Target, a cytochrome c domain-containing protein from Elusimicrobia bacterium CG1_02_56_21: MIKRTAAISGILLLCGQAMPSFAAEASRNYKSLCVSCHGKDAKGVPAMTKVFKVAPSEMDLTSEEVQAKADADLAKAIHDGKGKMPAFKNKLSDKQIAELVKFVKTPGAAQKP

Starting design, a 70-residue minibinder: QYSLRVEGLPPEARENARMTIRMMEEAGQLTPEIMREWARQFLADQPEEGESATQELKPNGELVAVIRRQ

Modelled complex:
Amino acid sequence: MIKRTAAISGILLLCGQAMPSFAAEASRNYKSLCVSCHGKDAKGVPAMTKVFKVAPSEMDLTSEEVQAKADADLAKAIHDGKGKMPAFKNKLSDKQIAELVKFVKTPGAAQKP
Amino acid sequence: QYSLRVEGLPPEARENARMTIRMMEEAGQLTPEIMREWARQFLADQPEEGESATQELKPNGELVAVIRRQ
């Protein structure tokens, strides 16, 4: 009697690759590029409000003023800069900027470790 | 004149911190108190075991934040 034992290949490994979530990437970019001015909690750093003499609500990304802006307006501010805020178009792709906007508009996201 | 010296920050975060210090110096409002308040956001709320963070005021007026792992 002839036995044919086919070796079962491990072809299903494609699902095993860990893809970084866009939320995790946005969190890392926020910590690297935005925290210095907007703070770990996205409520603004009081020192920056004092130094640049701007209203606290302009630095507070959780404020109604910021949260009421259209996503495209926030993306443009990140892309081109606004007032004392530098432009990030040379450091971030349009997709990365869009994910940062989503991150900022997600309640509590900036406050997570 | 003030500068930030940090250990353990990724290179991009260090560059961004230096840019921020420069912006504050150009605005003419950077004081030791503002520098300390600003630097605290680089400190962990609950540091990992063996981590410490300090602020040093150098004799030349430089204020630096140092993050060290023991």

The site on the target comprised a helical stretch around Leu33, Val35 and Ser36, a loop bearing Lys40 and Val45, and a hydrophobic patch of Ala47, Met48, Val51 and Phe52. The binder met it mainly through two helices. All structures and binding outcomes here were computed by a predictive model, not measured. Each step made one replacement in the parent sequence, the best design up to that point.

## Step 1: Trp38Phe

Binder Trp38, in helix 2, hydrogen-bonded to the backbone of target Ser36 and lay against Ser36 and Met48. Trp38Phe left predicted affinity about unchanged and was not kept. Phenylalanine touched both residues without the hydrogen bond, suggesting that this bond was dispensable.

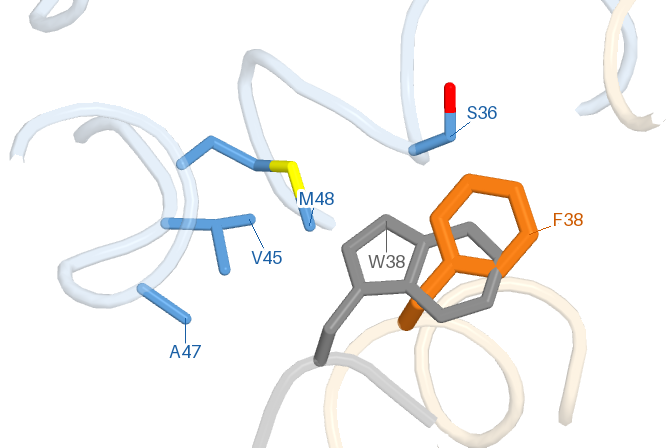
Trp38Phe, with the old side chain gray, the new one orange, and target Ser36, Val45, Ala47 and Met48 blue. In every panel, a dashed line is a polar contact in that particular model; a bond that most other predictions lack is treated as absent in the text.

## Step 2: Leu43Thr

Binder Leu43, in helix 2, hydrogen-bonded through its backbone to target Lys40. The Leu43Thr variant's modelled binding paralleled that of the parent sequence, which was retained. The bond persisted, presumably because it did not involve the side chain.

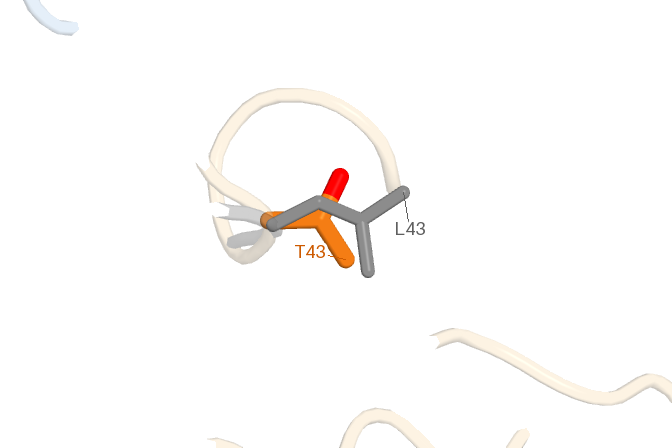
Leu43Thr, with no target residue near enough to be drawn.

## Step 3: Trp38Tyr

Binder Trp38, the neighbor of target Ser36 and Met48, was next replaced with tyrosine. Predicted binding was preserved, and the parent sequence stood. Tyrosine kept the hydrogen bond to the target's Ser36 backbone and contacted Val45, Ala47 and Met48. A smaller aromatic side chain again seemed sufficient.

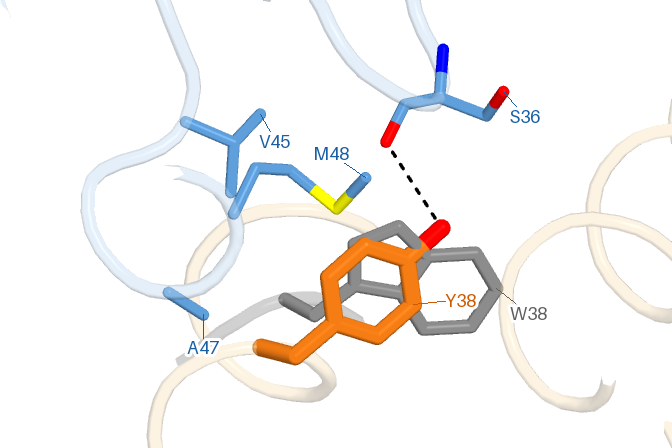
Trp38Tyr beside target Ser36, Val45, Ala47 and Met48.

## Step 4: Trp38Arg

Arginine replaced the same binder tryptophan, removing the aromatic group from beside target Ser36 and Met48. This variant was expected to fall short of the parent sequence in binding and was dropped. It could not be placed reliably on the target. Since all three aromatics were tolerated, a flexible, charged side chain probably suited this largely nonpolar surface poorly.

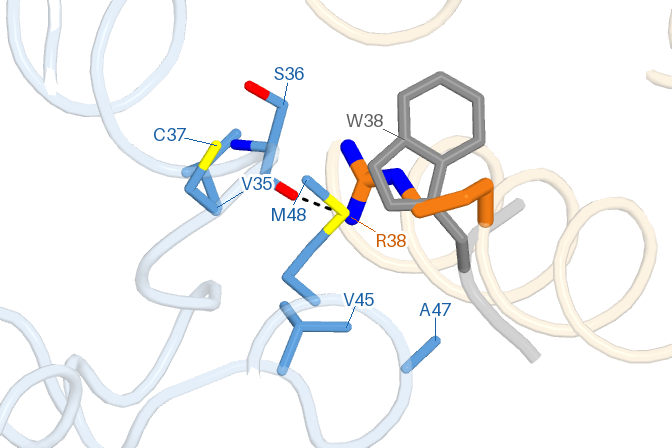
Trp38Arg with target residues including Ser36, Ala47 and Met48.

## Step 5: Met24Trp

Binder Met24, in helix 1, rested against target Met48 and Val51. The computed effect of Met24Trp on binding was unfavorable, and it was discarded. The modelled arrangement was too uncertain to assign contacts, but a bulky, rigid indole may not have fitted where flexible methionine did.

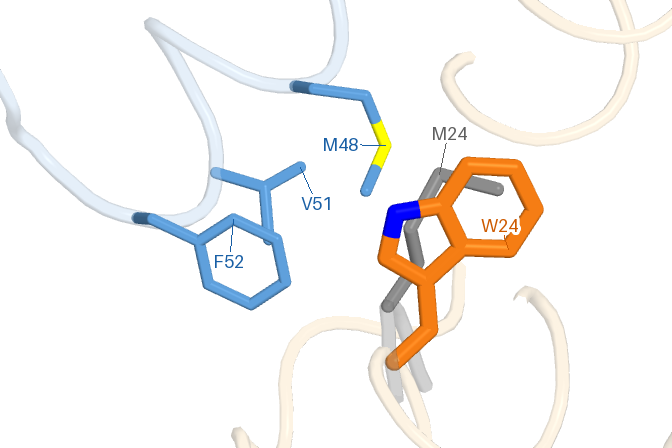
Met24Trp with target Met48, Val51 and Phe52.

## Step 6: Phe42Ser

Binder Phe42, in helix 2, touched target Ser36. The Phe42Ser variant was predicted to engage the target about as strongly as the parent sequence did and was not adopted. Serine contacted target Val35 and Ser36, so the ring appeared unnecessary.

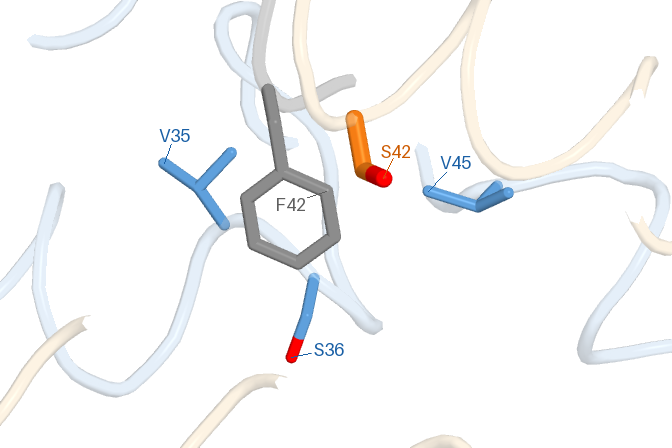
Phe42Ser near target Val35, Ser36 and Val45, with the old binder overlaid on the new pose.

## Step 7: Thr20Ile

Binder Thr20, in helix 1, contacted target Ser36 and Met48 and hydrogen-bonded to the serine. Thr20Ile kept predicted affinity about level and was set aside. Isoleucine met target Cys37 and Met48, and this nonpolar contact may have offset the lost bond.

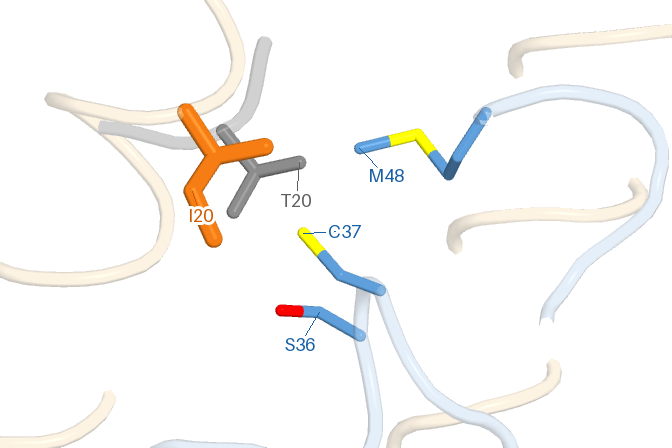
Thr20Ile beside target Ser36, Cys37 and Met48.

## Step 8: Glu12Gln

Binder Glu12, in helix 1, only grazed target Ser32. In modelled binding, Glu12Gln outperformed the parent sequence and was carried forward. Glutamine settled against target Ser32 and Leu33. Elsewhere, binder Gln46 and Glu48 gained contacts with target Lys31, and binder Gln29 with target Lys53. A neutral amide may have been easier to bury here than a carboxylate.

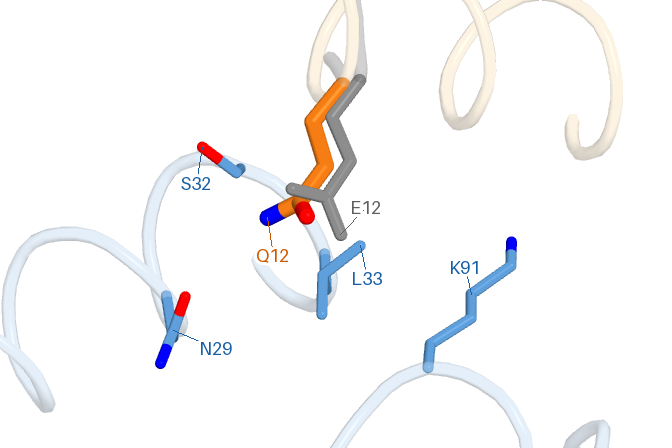
Glu12Gln with target Asn29, Ser32, Leu33 and Lys91.

## Step 9: Gln12Arg

Binder Gln12, lying against target Ser32 and Leu33, was then replaced with arginine. Computed binding was preserved, and glutamine stayed. Arginine touched target Leu33 and hydrogen-bonded to Asn29. The tie suggested that losing the acid or reaching Leu33 mattered more than the amide itself.

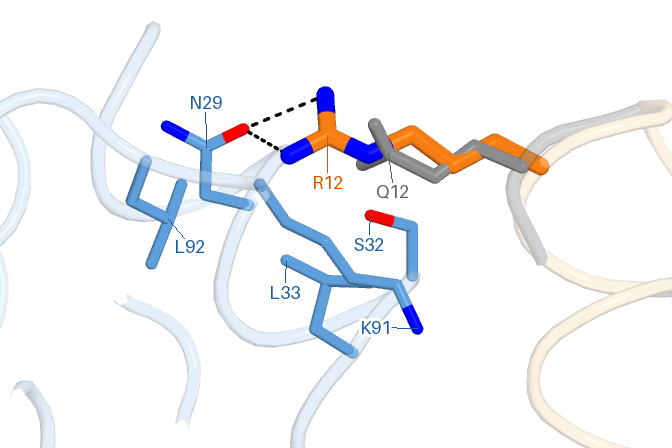
Gln12Arg with target residues including Asn29, Ser32 and Leu33.

## Step 10: Phe42Tyr

Phe42Tyr added a hydroxyl to the binder ring touching target Ser36. The variant was expected to roughly equal the parent sequence in binding and was not kept. The contact was unchanged and, as with serine, the side chain's identity seemed to matter little.

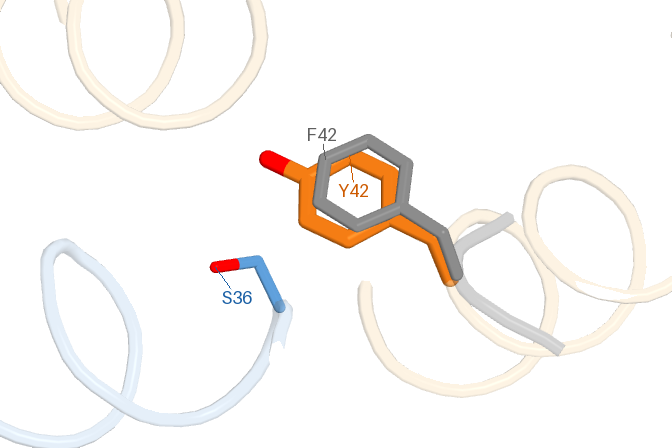
Phe42Tyr beside target Ser36.

## Step 11: Asp45Arg

Binder Asp45, in helix 2, contacted target Val35 and Lys40 and hydrogen-bonded to the lysine's backbone. Asp45Arg had an unfavorable effect on predicted binding and was rejected. Arginine merely brushed target Lys40, while binder Gln46 and Glu48 lost their bonds to target Lys31. Repulsion from these lysines was a plausible cause.

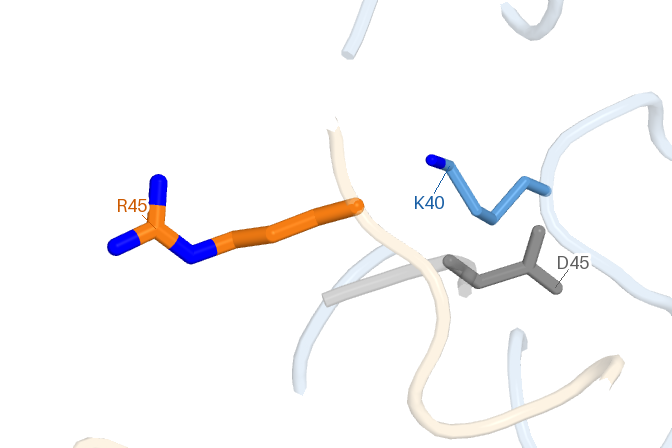
Asp45Arg near target Lys40, with the old binder overlaid on the new pose.

## Step 12: Gln46Met

Binder Gln46, in helix 2, reached the target only through a backbone hydrogen bond to Lys31. The Gln46Met variant was predicted to engage the target far more strongly than the parent sequence did, and took its place. Methionine kept the bond and pressed against target Lys31 and Val35. Its nonpolar side chain probably complemented the valine and the lysine's hydrocarbon stem.

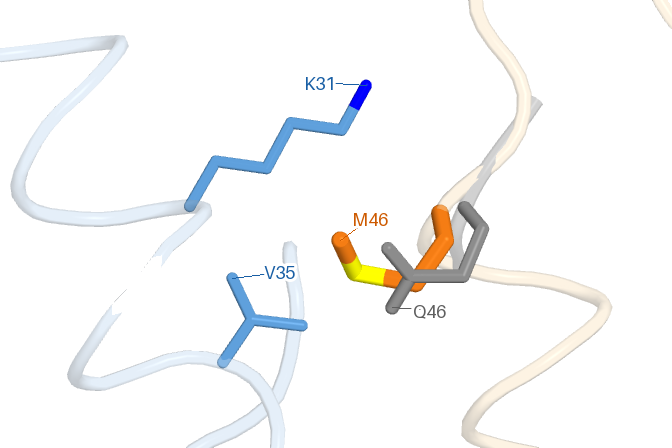
Gln46Met beside target Lys31 and Val35.

## Step 13: Val66Ala

Binder Val66, in strand 3, had no persistent contact with the target. Val66Ala raised predicted affinity and was carried forward. Alanine made no lasting contact either, so the interface did not explain the gain.

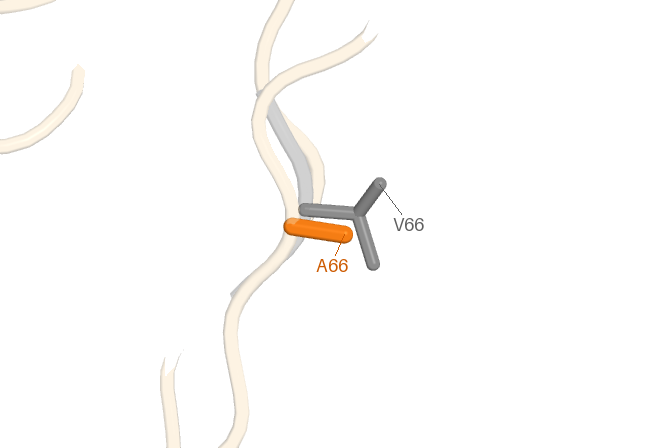
Val66Ala, with no target residue near enough to be drawn.

## Step 14: Met23Arg

Binder Met23, in helix 1, lay against target Phe52 and Pro86. In computed binding, Met23Arg underperformed the parent sequence and was dropped. Arginine still touched target Pro86 and hydrogen-bonded to the Lys84 backbone, but lost Phe52. The new bond apparently did not repay the lost hydrophobic contact.

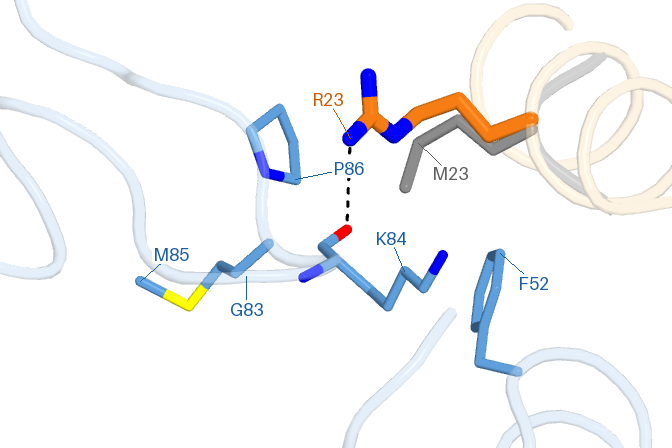
Met23Arg with target residues including Phe52, Lys84 and Pro86.

## Step 15: Asn16Tyr

Binder Asn16, in helix 1, hydrogen-bonded to target Ser36 and the backbones of Ser32 and Leu33. Predicted binding under Asn16Tyr was impaired, so asparagine remained. Tyrosine contacted target Leu33, Phe88 and Lys91 but made none of those bonds, which likely required a compact polar group.

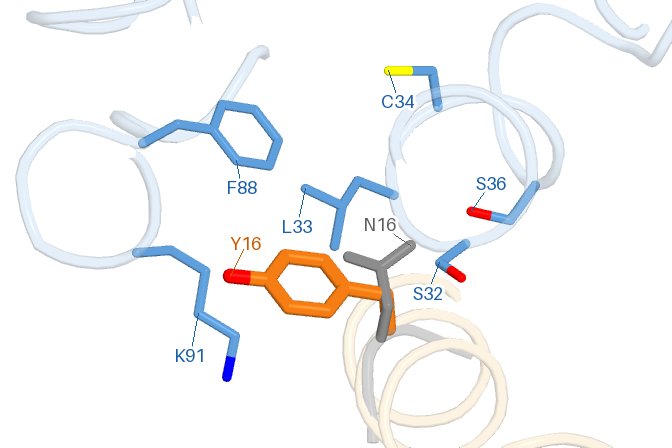
Asn16Tyr with target residues including Ser32, Leu33, Ser36, Phe88 and Lys91.

## Step 16: Ala13Lys

Binder Ala13, in helix 1, sat against target Ser32. With Ala13Lys, binding was expected to fall far short of the parent sequence's, and alanine was retained. Lysine still touched that serine, but binder Met46 lost both its hydrogen bond and its packing with target Lys31. The long, positive side chain may have crowded the target helix or repelled Lys31.

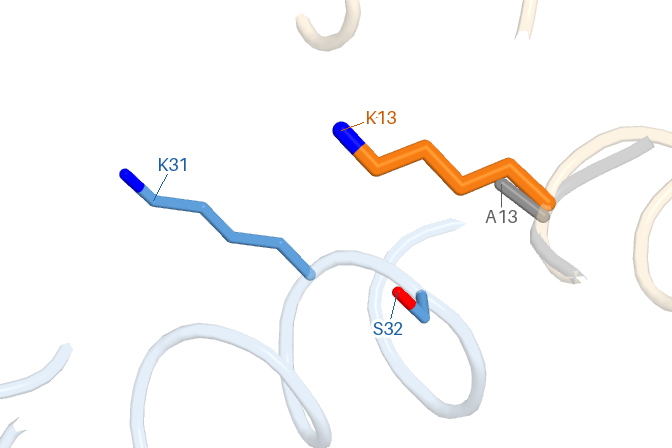
Ala13Lys beside target Lys31 and Ser32.

## Final design

The best design carried Glu12Gln, Gln46Met and Val66Ala. It was predicted to bind far better than the starting design, and its interface was modelled with confidence.

Final sequence: QYSLRVEGLPPQARENARMTIRMMEEAGQLTPEIMREWARQFLADMPEEGESATQELKPNGELVAAIRRQ

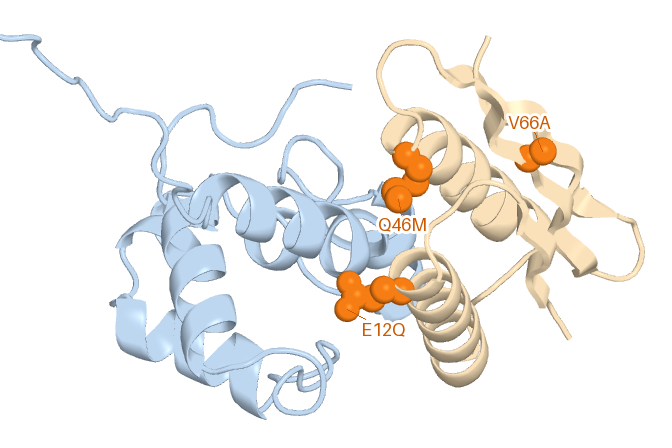
The final complex, with the target pale blue, the binder pale orange and side chains differing from the start as orange spheres.

## What the predictions favored

Along the target's Lys31 to Ser36 stretch, the predictions favored a binder with glutamine or arginine at position 12, a small residue at 13, hydrogen-bonding asparagine at 16 and nonpolar methionine at 46, with aspartate at 45 facing target Lys40. Over the hydrophobic patch, they favored methionine at binder positions 23 and 24 and an aromatic ring at 38. Positions 20, 42 and 43 tolerated the replacements tried, and alanine was preferred at 66 for no evident reason.

They disfavored bulky aromatics at binder positions 16 and 24, and long, positively charged side chains at 23, 38, 45 and especially 13.